# Nanobody binding to a DUF4406 domain-containing protein

The target is a DUF4406 domain-containing protein from Bacillota.

Target sequence: MKKIFASLPMAGKSYAEIRKGQESLLRKAKDILGEPVELIESLFTDAPNGSAPLWYLARSLELLSSADYVIFADGWATARGCRIEHRCAVEYGIKILGEEG

Starting nanobody, numbered sequentially along the chain: EVQLVESGGGLVEAGGSLRLSCVASGLTVSTYSMAWFRQVPGQEREFVSHIGGGDGSTYYADSVKGRFTISRDNAKNAMYLQMNELKPDDTAVYYCAAGYDGLVIVDIPPFYAFWGQGTQVTVSS

Modelled complex:
Amino acid sequence: MKKIFASLPMAGKSYAEIRKGQESLLRKAKDILGEPVELIESLFTDAPNGSAPLWYLARSLELLSSADYVIFADGWATARGCRIEHRCAVEYGIKILGEEG
Amino acid sequence: EVQLVESGGGLVEAGGSLRLSCVASGLTVSTYSMAWFRQVPGQEREFVSHIGGGDGSTYYADSVKGRFTISRDNAKNAMYLQMNELKPDDTAVYYCAAGYDGLVIVDIPPFYAFWGQGTQVTVSS
Repeated sequence: MKKIFASLPMAGKSYAEIRKGQESLLRKAKDILGEPVELIESLFTDAPNGSAPLWYLARSLELLSSADYVIFADGWATARGCRIEHRCAVEYGIKILGEEG
Repeated sequence: EVQLVESGGGLVEAGGSLRLSCVASGLTVSTYSMAWFRQVPGQEREFVSHIGGGDGSTYYADSVKGRFTISRDNAKNAMYLQMNELKPDDTAVYYCAAGYDGLVIVDIPPFYAFWGQGTQVTVSS
């Protein structure tokens, strides 16, 4: 199955809201690819207490590096983490679903 | 050094009201995601309410929605929780928490970097 990294704004949202957004993105990825897909799990509940934002981004980028495709939610550009993940996908050649570039 | 100090807890009869305060030093309340959690001994911390850095958008757990109001006073560098229509089930130690804006998932405690010592709220029937 193709492994999908889903990038979406997470700040200010509950866990349930984030899971719903991830499911919507996974459905969109399946529609675009026309084949079975699976989500890369990216929520880190095992982080040391008080871990800095960069620690979380580093873990996300590690997962992004193993993805077959990345898909971005509408509004991703408003979130710093999503902007950095997008730049990394472009610069390191990870295929972005739903974009020409 | 970041410090968060809660106050305003106490004993109150069911149906009553309390206002909790969290005064911060070492961080600016208006730029952090600020939250209240509560804990009953032997249980995990339960999310109560969140106020976002910058825009001040608010989020409430279903169990307190309509009864509790989170707010902040940027001049005093403080966050508040107005608790109305209190129920015995609201009895807990209430904690103030702060996380980096843009990072926290509101109801997941590990995303909050800084925590206060807690203030006891006891609601009698």

All structures and binding changes described here are computational predictions rather than measurements.

## 1. Glycine 102 to glutamate

Changing glycine 102 to glutamate in the nanobody's CDR3 is expected to enhance affinity greatly. The glycine only grazes target Ala11, whereas glutamate lies against target Pro53 and forms a salt bridge with Arg80. Binder Phe111 also gains contact with target Phe44. Charge pairing probably drives the improvement, and this candidate becomes the current lead.

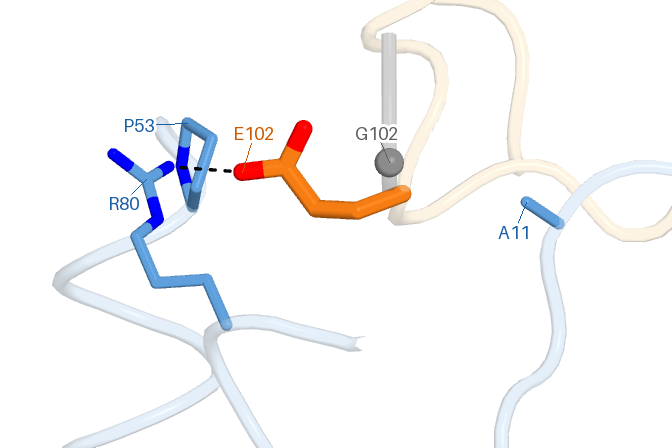
Glycine 102 (gray) to glutamate (orange), with target Ala11, Pro53 and Arg80 (blue). Only one of the repeated predictions is pictured each time, with dashes for its possible hydrogen bonds; the text goes by what most predictions agree on, which may be fewer bonds.

## 2. Glutamate 102 to arginine

With glutamate 102 changed to arginine, the nanobody is far less likely to bind, by the model. No reliable binding arrangement emerges, plausibly because a positive charge would repel target Arg80 where glutamate attracts it. Glu102 stays.

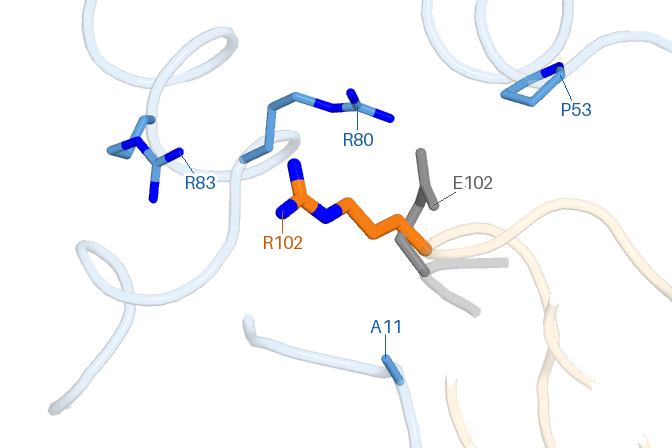
Glutamate 102 to arginine, with target Ala11, Pro53, Arg80 and Arg83.

## 3. Tyrosine 59 to proline and phenylalanine 111 to leucine

Together, tyrosine 59 to proline and phenylalanine 111 to leucine are expected to enhance affinity. In CDR2, the tyrosine touches target Glu17, while proline finds no consistent partner. In CDR3, leucine keeps the phenylalanine's contact with target Tyr56 but exchanges Phe44 and Thr45 for Leu43, which binder Ile105 no longer touches. Leucine may fit this hydrophobic patch better, although neither change can be credited alone. Both are carried forward.

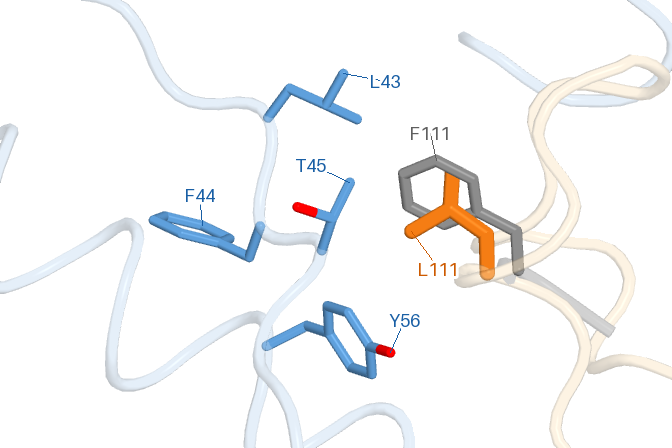
Phenylalanine 111 to leucine, with target Leu43, Phe44, Thr45 and Tyr56.

## 4. Leucine 111 to lysine

A reduction in affinity is expected from changing leucine 111 to lysine. The lysine hydrogen-bonds to the backbone of target Phe44 but gives up Leu43 and Tyr56, and binder Ile105 loses target Met10. The polar bond apparently cannot replace the hydrophobic packing, so Leu111 remains.

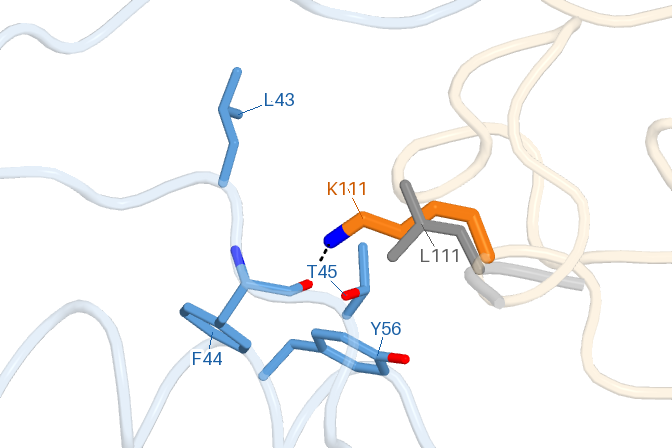
Leucine 111 to lysine, with target Leu43, Phe44, Thr45 and Tyr56.

## 5. Glutamate 102 to glutamine

Changing glutamate 102 to glutamine makes binding less likely, by the model. A hydrogen bond to the backbone of target Arg80 replaces the salt bridge and the Pro53 contact. Since the two side chains are similar in size, the result points to the negative charge as the useful feature. The current lead keeps glutamate.

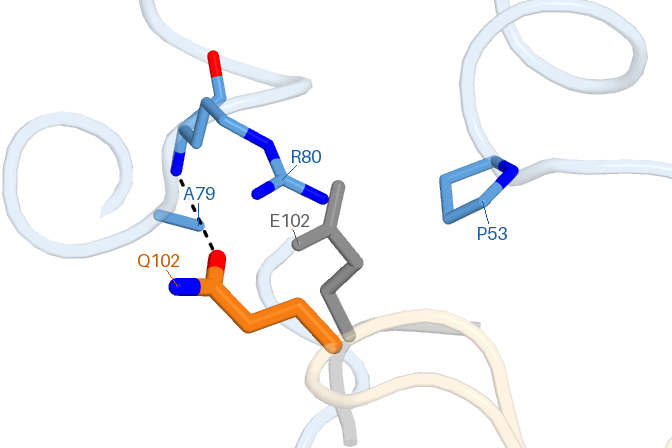
Glutamate 102 to glutamine, with target Pro53, Ala79 and Arg80.

## 6. Isoleucine 105 to tyrosine and alanine 113 to isoleucine

The pairing of isoleucine 105 to tyrosine with alanine 113 to isoleucine is expected to reduce affinity sharply. Tyr105 retains target Met10, Tyr15 and Ile18 and trades Ser14 for Leu43. Residue 113 stays peripheral, brushing target Asn49 and Tyr56 instead of Gly50.

Elsewhere, binder Tyr100 gains target Tyr56 and a hydrogen bond to the Ser51 backbone, and binder Leu111 reaches target Thr45, while binder Glu102 loses target Pro53. These contacts do not readily explain so large a decline, though the added bulk may strain CDR3. Neither change is kept.

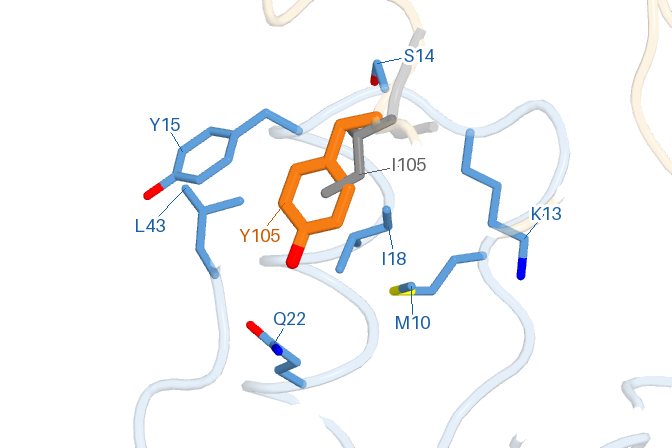
Isoleucine 105 to tyrosine, with target Met10, Ser14, Tyr15, Ile18 and Leu43.

## 7. Leucine 111 to aspartate

When leucine 111 changes to aspartate, the model finds binding much less likely. It cannot place the nanobody with any certainty. A short, charged side chain is presumably costly to bury against target Leu43 and Tyr56, and the current lead stands.

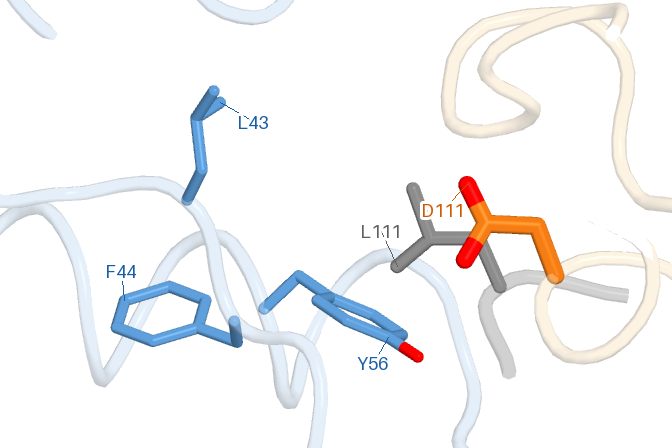
Leucine 111 to aspartate, with target Leu43, Phe44 and Tyr56.

## 8. Isoleucine 105 to valine and valine 106 to isoleucine

Changing isoleucine 105 to valine and valine 106 to isoleucine is expected to leave affinity about the same. Val105 loses target Met10 but still meets Ser14, Tyr15 and Ile18. Ile106, like the valine, lies along target Gly12, Lys13 and Ser14 and keeps the main-chain hydrogen bond with Lys13. Both swaps preserve a branched hydrophobic side chain, which may explain the tolerance. Neither is adopted.

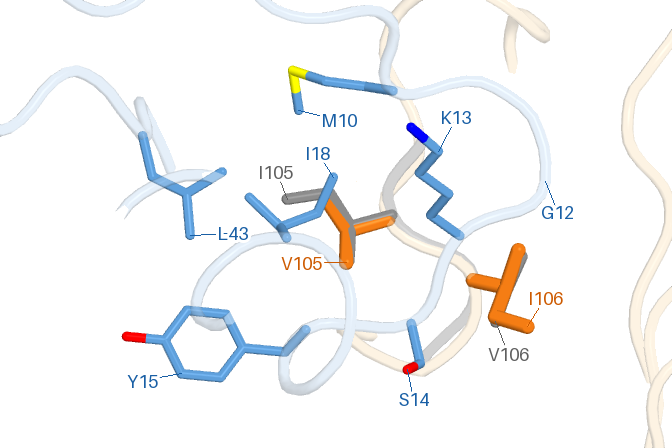
Isoleucine 105 to valine and valine 106 to isoleucine, with target Met10, Gly12, Lys13, Ser14, Tyr15 and Ile18.

## 9. Aspartate 107 to asparagine and proline 110 to isoleucine

A candidate combining aspartate 107 to asparagine with proline 110 to isoleucine is far less likely to bind, by the model. Residue 107 still touches target Ser14 and hydrogen-bonds to the Tyr15 backbone, and residue 110 still meets target Thr45. Only the contact between binder Leu111 and target Leu43 disappears, which hardly accounts for the result. The cause could be the lost charge, the loss of proline's restraint on the loop, or both. The pair is dropped.

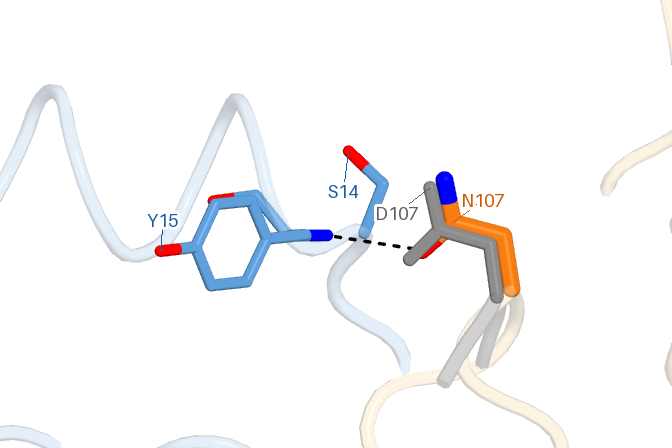
Aspartate 107 to asparagine, with target Ser14 and Tyr15.

## 10. Tyrosine 100 to glutamate

Little difference in affinity is expected from changing tyrosine 100 to glutamate. The new residue keeps target Pro53 but loses Ala52. Binder Glu102 moves from target Pro53 toward Ala79 and Arg80, adding a hydrogen bond to the Arg80 backbone, while binder Pro110 and Leu111 lose target Thr45 and Leu43, respectively. Gains and losses may cancel, so the aromatic ring seems dispensable. The current lead nevertheless retains Tyr100.

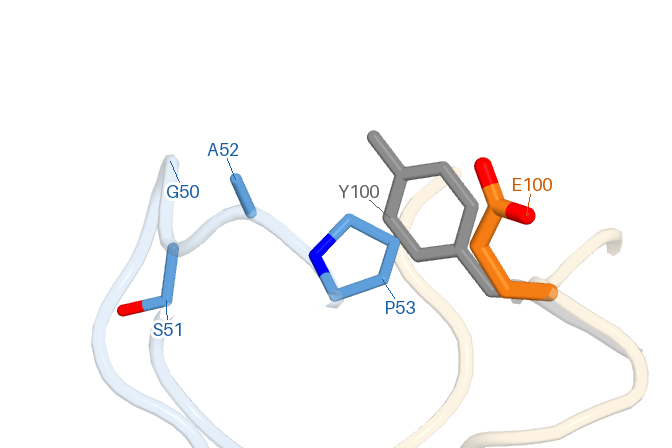
Tyrosine 100 to glutamate, with target Gly50, Ser51, Ala52 and Pro53.

## 11. Proline 59 to histidine

Changing proline 59 to histidine makes the nanobody more likely to bind, by the model. Where proline has no lasting contact, histidine rests against target Gly12 and hydrogen-bonds to its backbone. Glycine leaves the main chain accessible, and a polar ring seems well suited to reach it from CDR2. His59 joins the current lead.

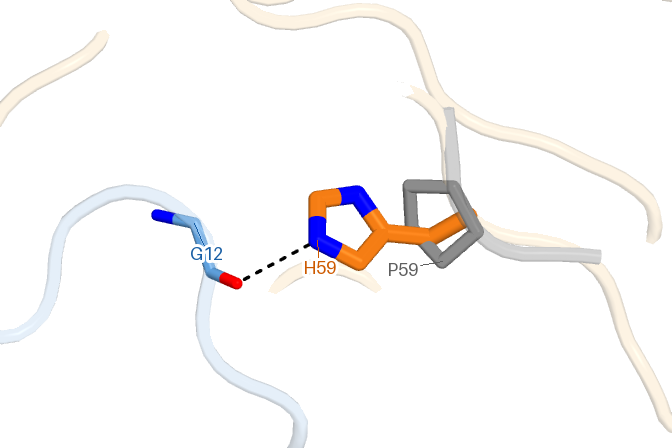
Proline 59 to histidine, with target Gly12.

## 12. Leucine 111 to valine

Shortening leucine 111 to valine is expected to reduce affinity. Valine loses target Leu43 and only skims Phe44 and Tyr56. Hydrophobic character alone thus appears insufficient without the length to fill the site. Leucine is kept.

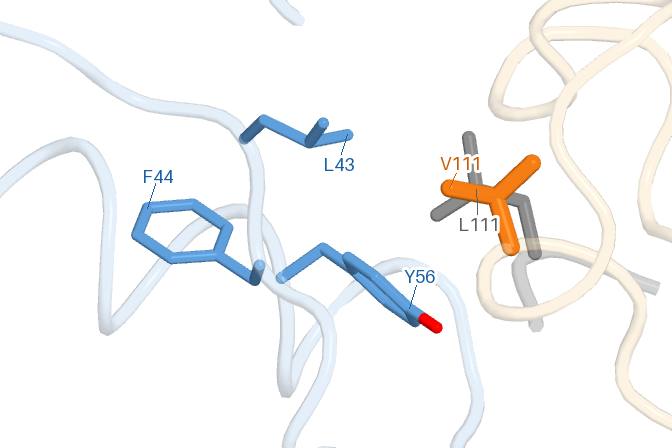
Leucine 111 to valine, with target Leu43, Phe44 and Tyr56.

## 13. Aspartate 101 to serine and leucine 103 to aspartate

With aspartate 101 changed to serine and leucine 103 to aspartate, a large reduction in affinity is expected. Residue 101 remains marginal, grazing target Ala11 and now Gly12. Asp103 keeps target Pro53 and forms a salt bridge with Arg80, but loses Tyr56.

The nanobody also shifts on the target. Binder Val104 gains a main-chain hydrogen bond with target Gly12, and binder Asp107 settles against target Tyr15. However, binder His59 no longer rests against target Gly12, and binder Tyr100 leaves target Ala52 and Pro53. Placing a charge at a hydrophobic site may cost more than the salt bridge returns, though the serine could also contribute. Both changes are discarded.

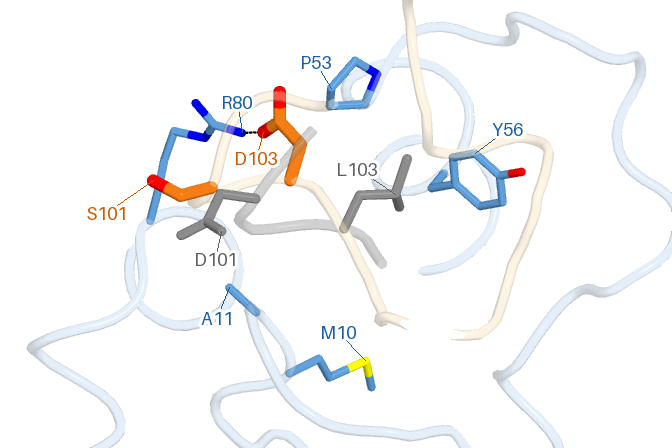
Leucine 103 to aspartate and aspartate 101 to serine, with target Met10, Ala11, Pro53, Tyr56 and Arg80.

## 14. Leucine 103 to valine

Changing leucine 103 to valine is expected to enhance affinity. Both residues sit against target Pro53 and Tyr56, so the contacts do not explain the gain. Branching next to the backbone might help steady the loop. This candidate becomes the current lead.

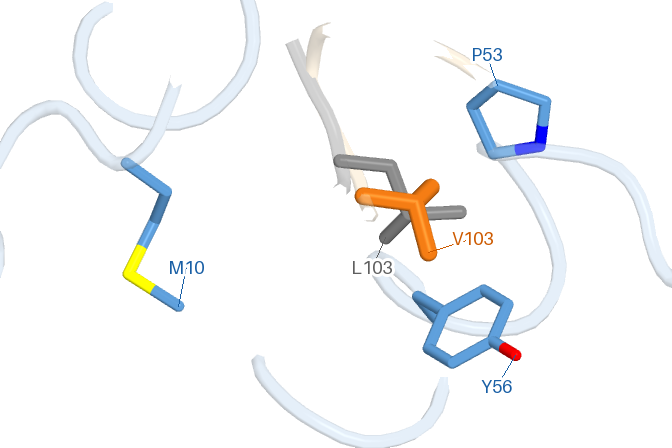
Leucine 103 to valine, with target Met10, Pro53 and Tyr56.

## 15. Valine 103 to isoleucine

After valine 103 changes to isoleucine, binding is about equally likely, by the model. The contacts with target Pro53 and Tyr56 persist. Isoleucine has leucine's size but valine's branch point, suggesting that shape matters more than volume here. Val103 stays.

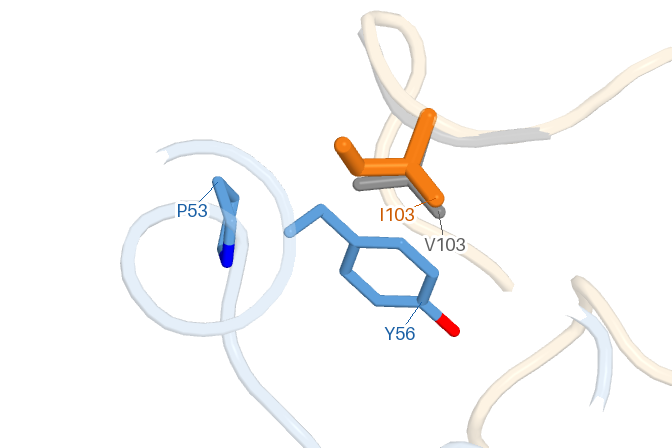
Valine 103 to isoleucine, with target Pro53 and Tyr56.

## 16. Isoleucine 108 to phenylalanine

Changing isoleucine 108 to phenylalanine leaves the nanobody less likely to bind, by the model. The ring keeps target Tyr15 and adds Thr45. Binder Ala113 gains a main-chain hydrogen bond with target Gly50, and target Leu43 now meets binder Ile105 instead of Leu111. The contacts offer no clear explanation, although the larger ring may disturb neighboring packing. Ile108 is retained.

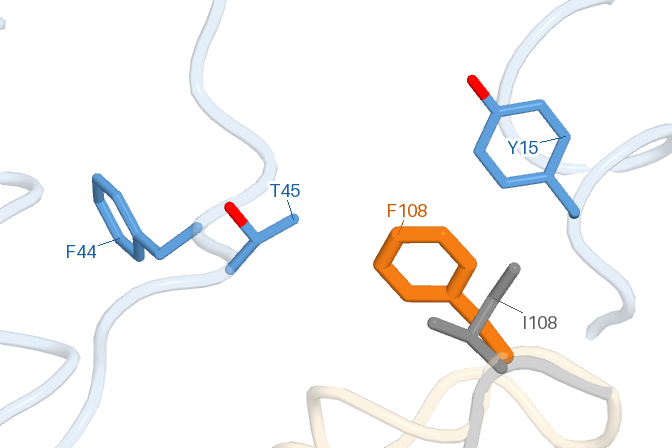
Isoleucine 108 to phenylalanine, with target Tyr15, Phe44 and Thr45.

## The best design and what the predictions favor

The best design is candidate 14, which differs from the start by His59, Glu102, Val103 and Leu111. Its interface is modelled with confidence, and it is expected to have much higher affinity than the starting nanobody.

Final sequence: EVQLVESGGGLVEAGGSLRLSCVASGLTVSTYSMAWFRQVPGQEREFVSHIGGGDGSTHYADSVKGRFTISRDNAKNAMYLQMNELKPDDTAVYYCAAGYDEVVIVDIPPLYAFWGQGTQVTVSS

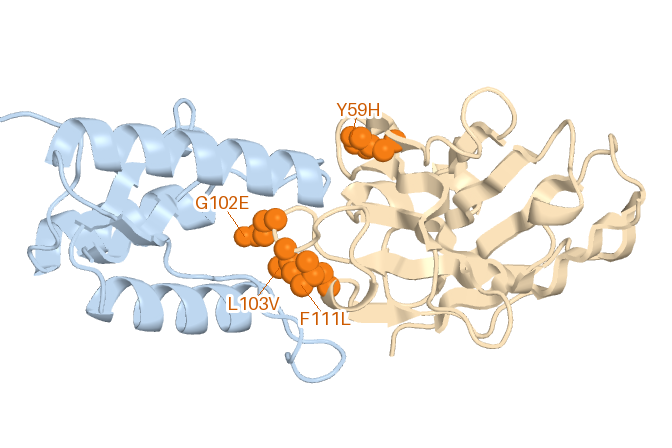
The final complex, with the target in pale blue, the nanobody in pale orange and the side chains that differ from the start as orange spheres.

The predictions favor an interface carried mainly by CDR3. Binder position 102 calls for glutamate facing target Arg80, position 103 for valine or isoleucine against target Pro53 and Tyr56, and position 111 for a hydrophobic side chain with leucine's reach toward target Leu43 and Tyr56. Branched aliphatic residues at binder positions 105, 106 and 108 suit the target surface running from Met10 to Ile18. In CDR2, histidine at 59 adds a hydrogen bond to the backbone of target Gly12, while CDR3 position 100 accepts either tyrosine or glutamate.

The predictions disfavor glutamine and especially arginine at binder position 102, charged or shorter residues at 111, and phenylalanine at 108. Evidence from paired changes is less certain, but it advises against aspartate at 103 and added bulk at 105 and 113, and favors leaving Asp101, Asp107 and Pro110 in place.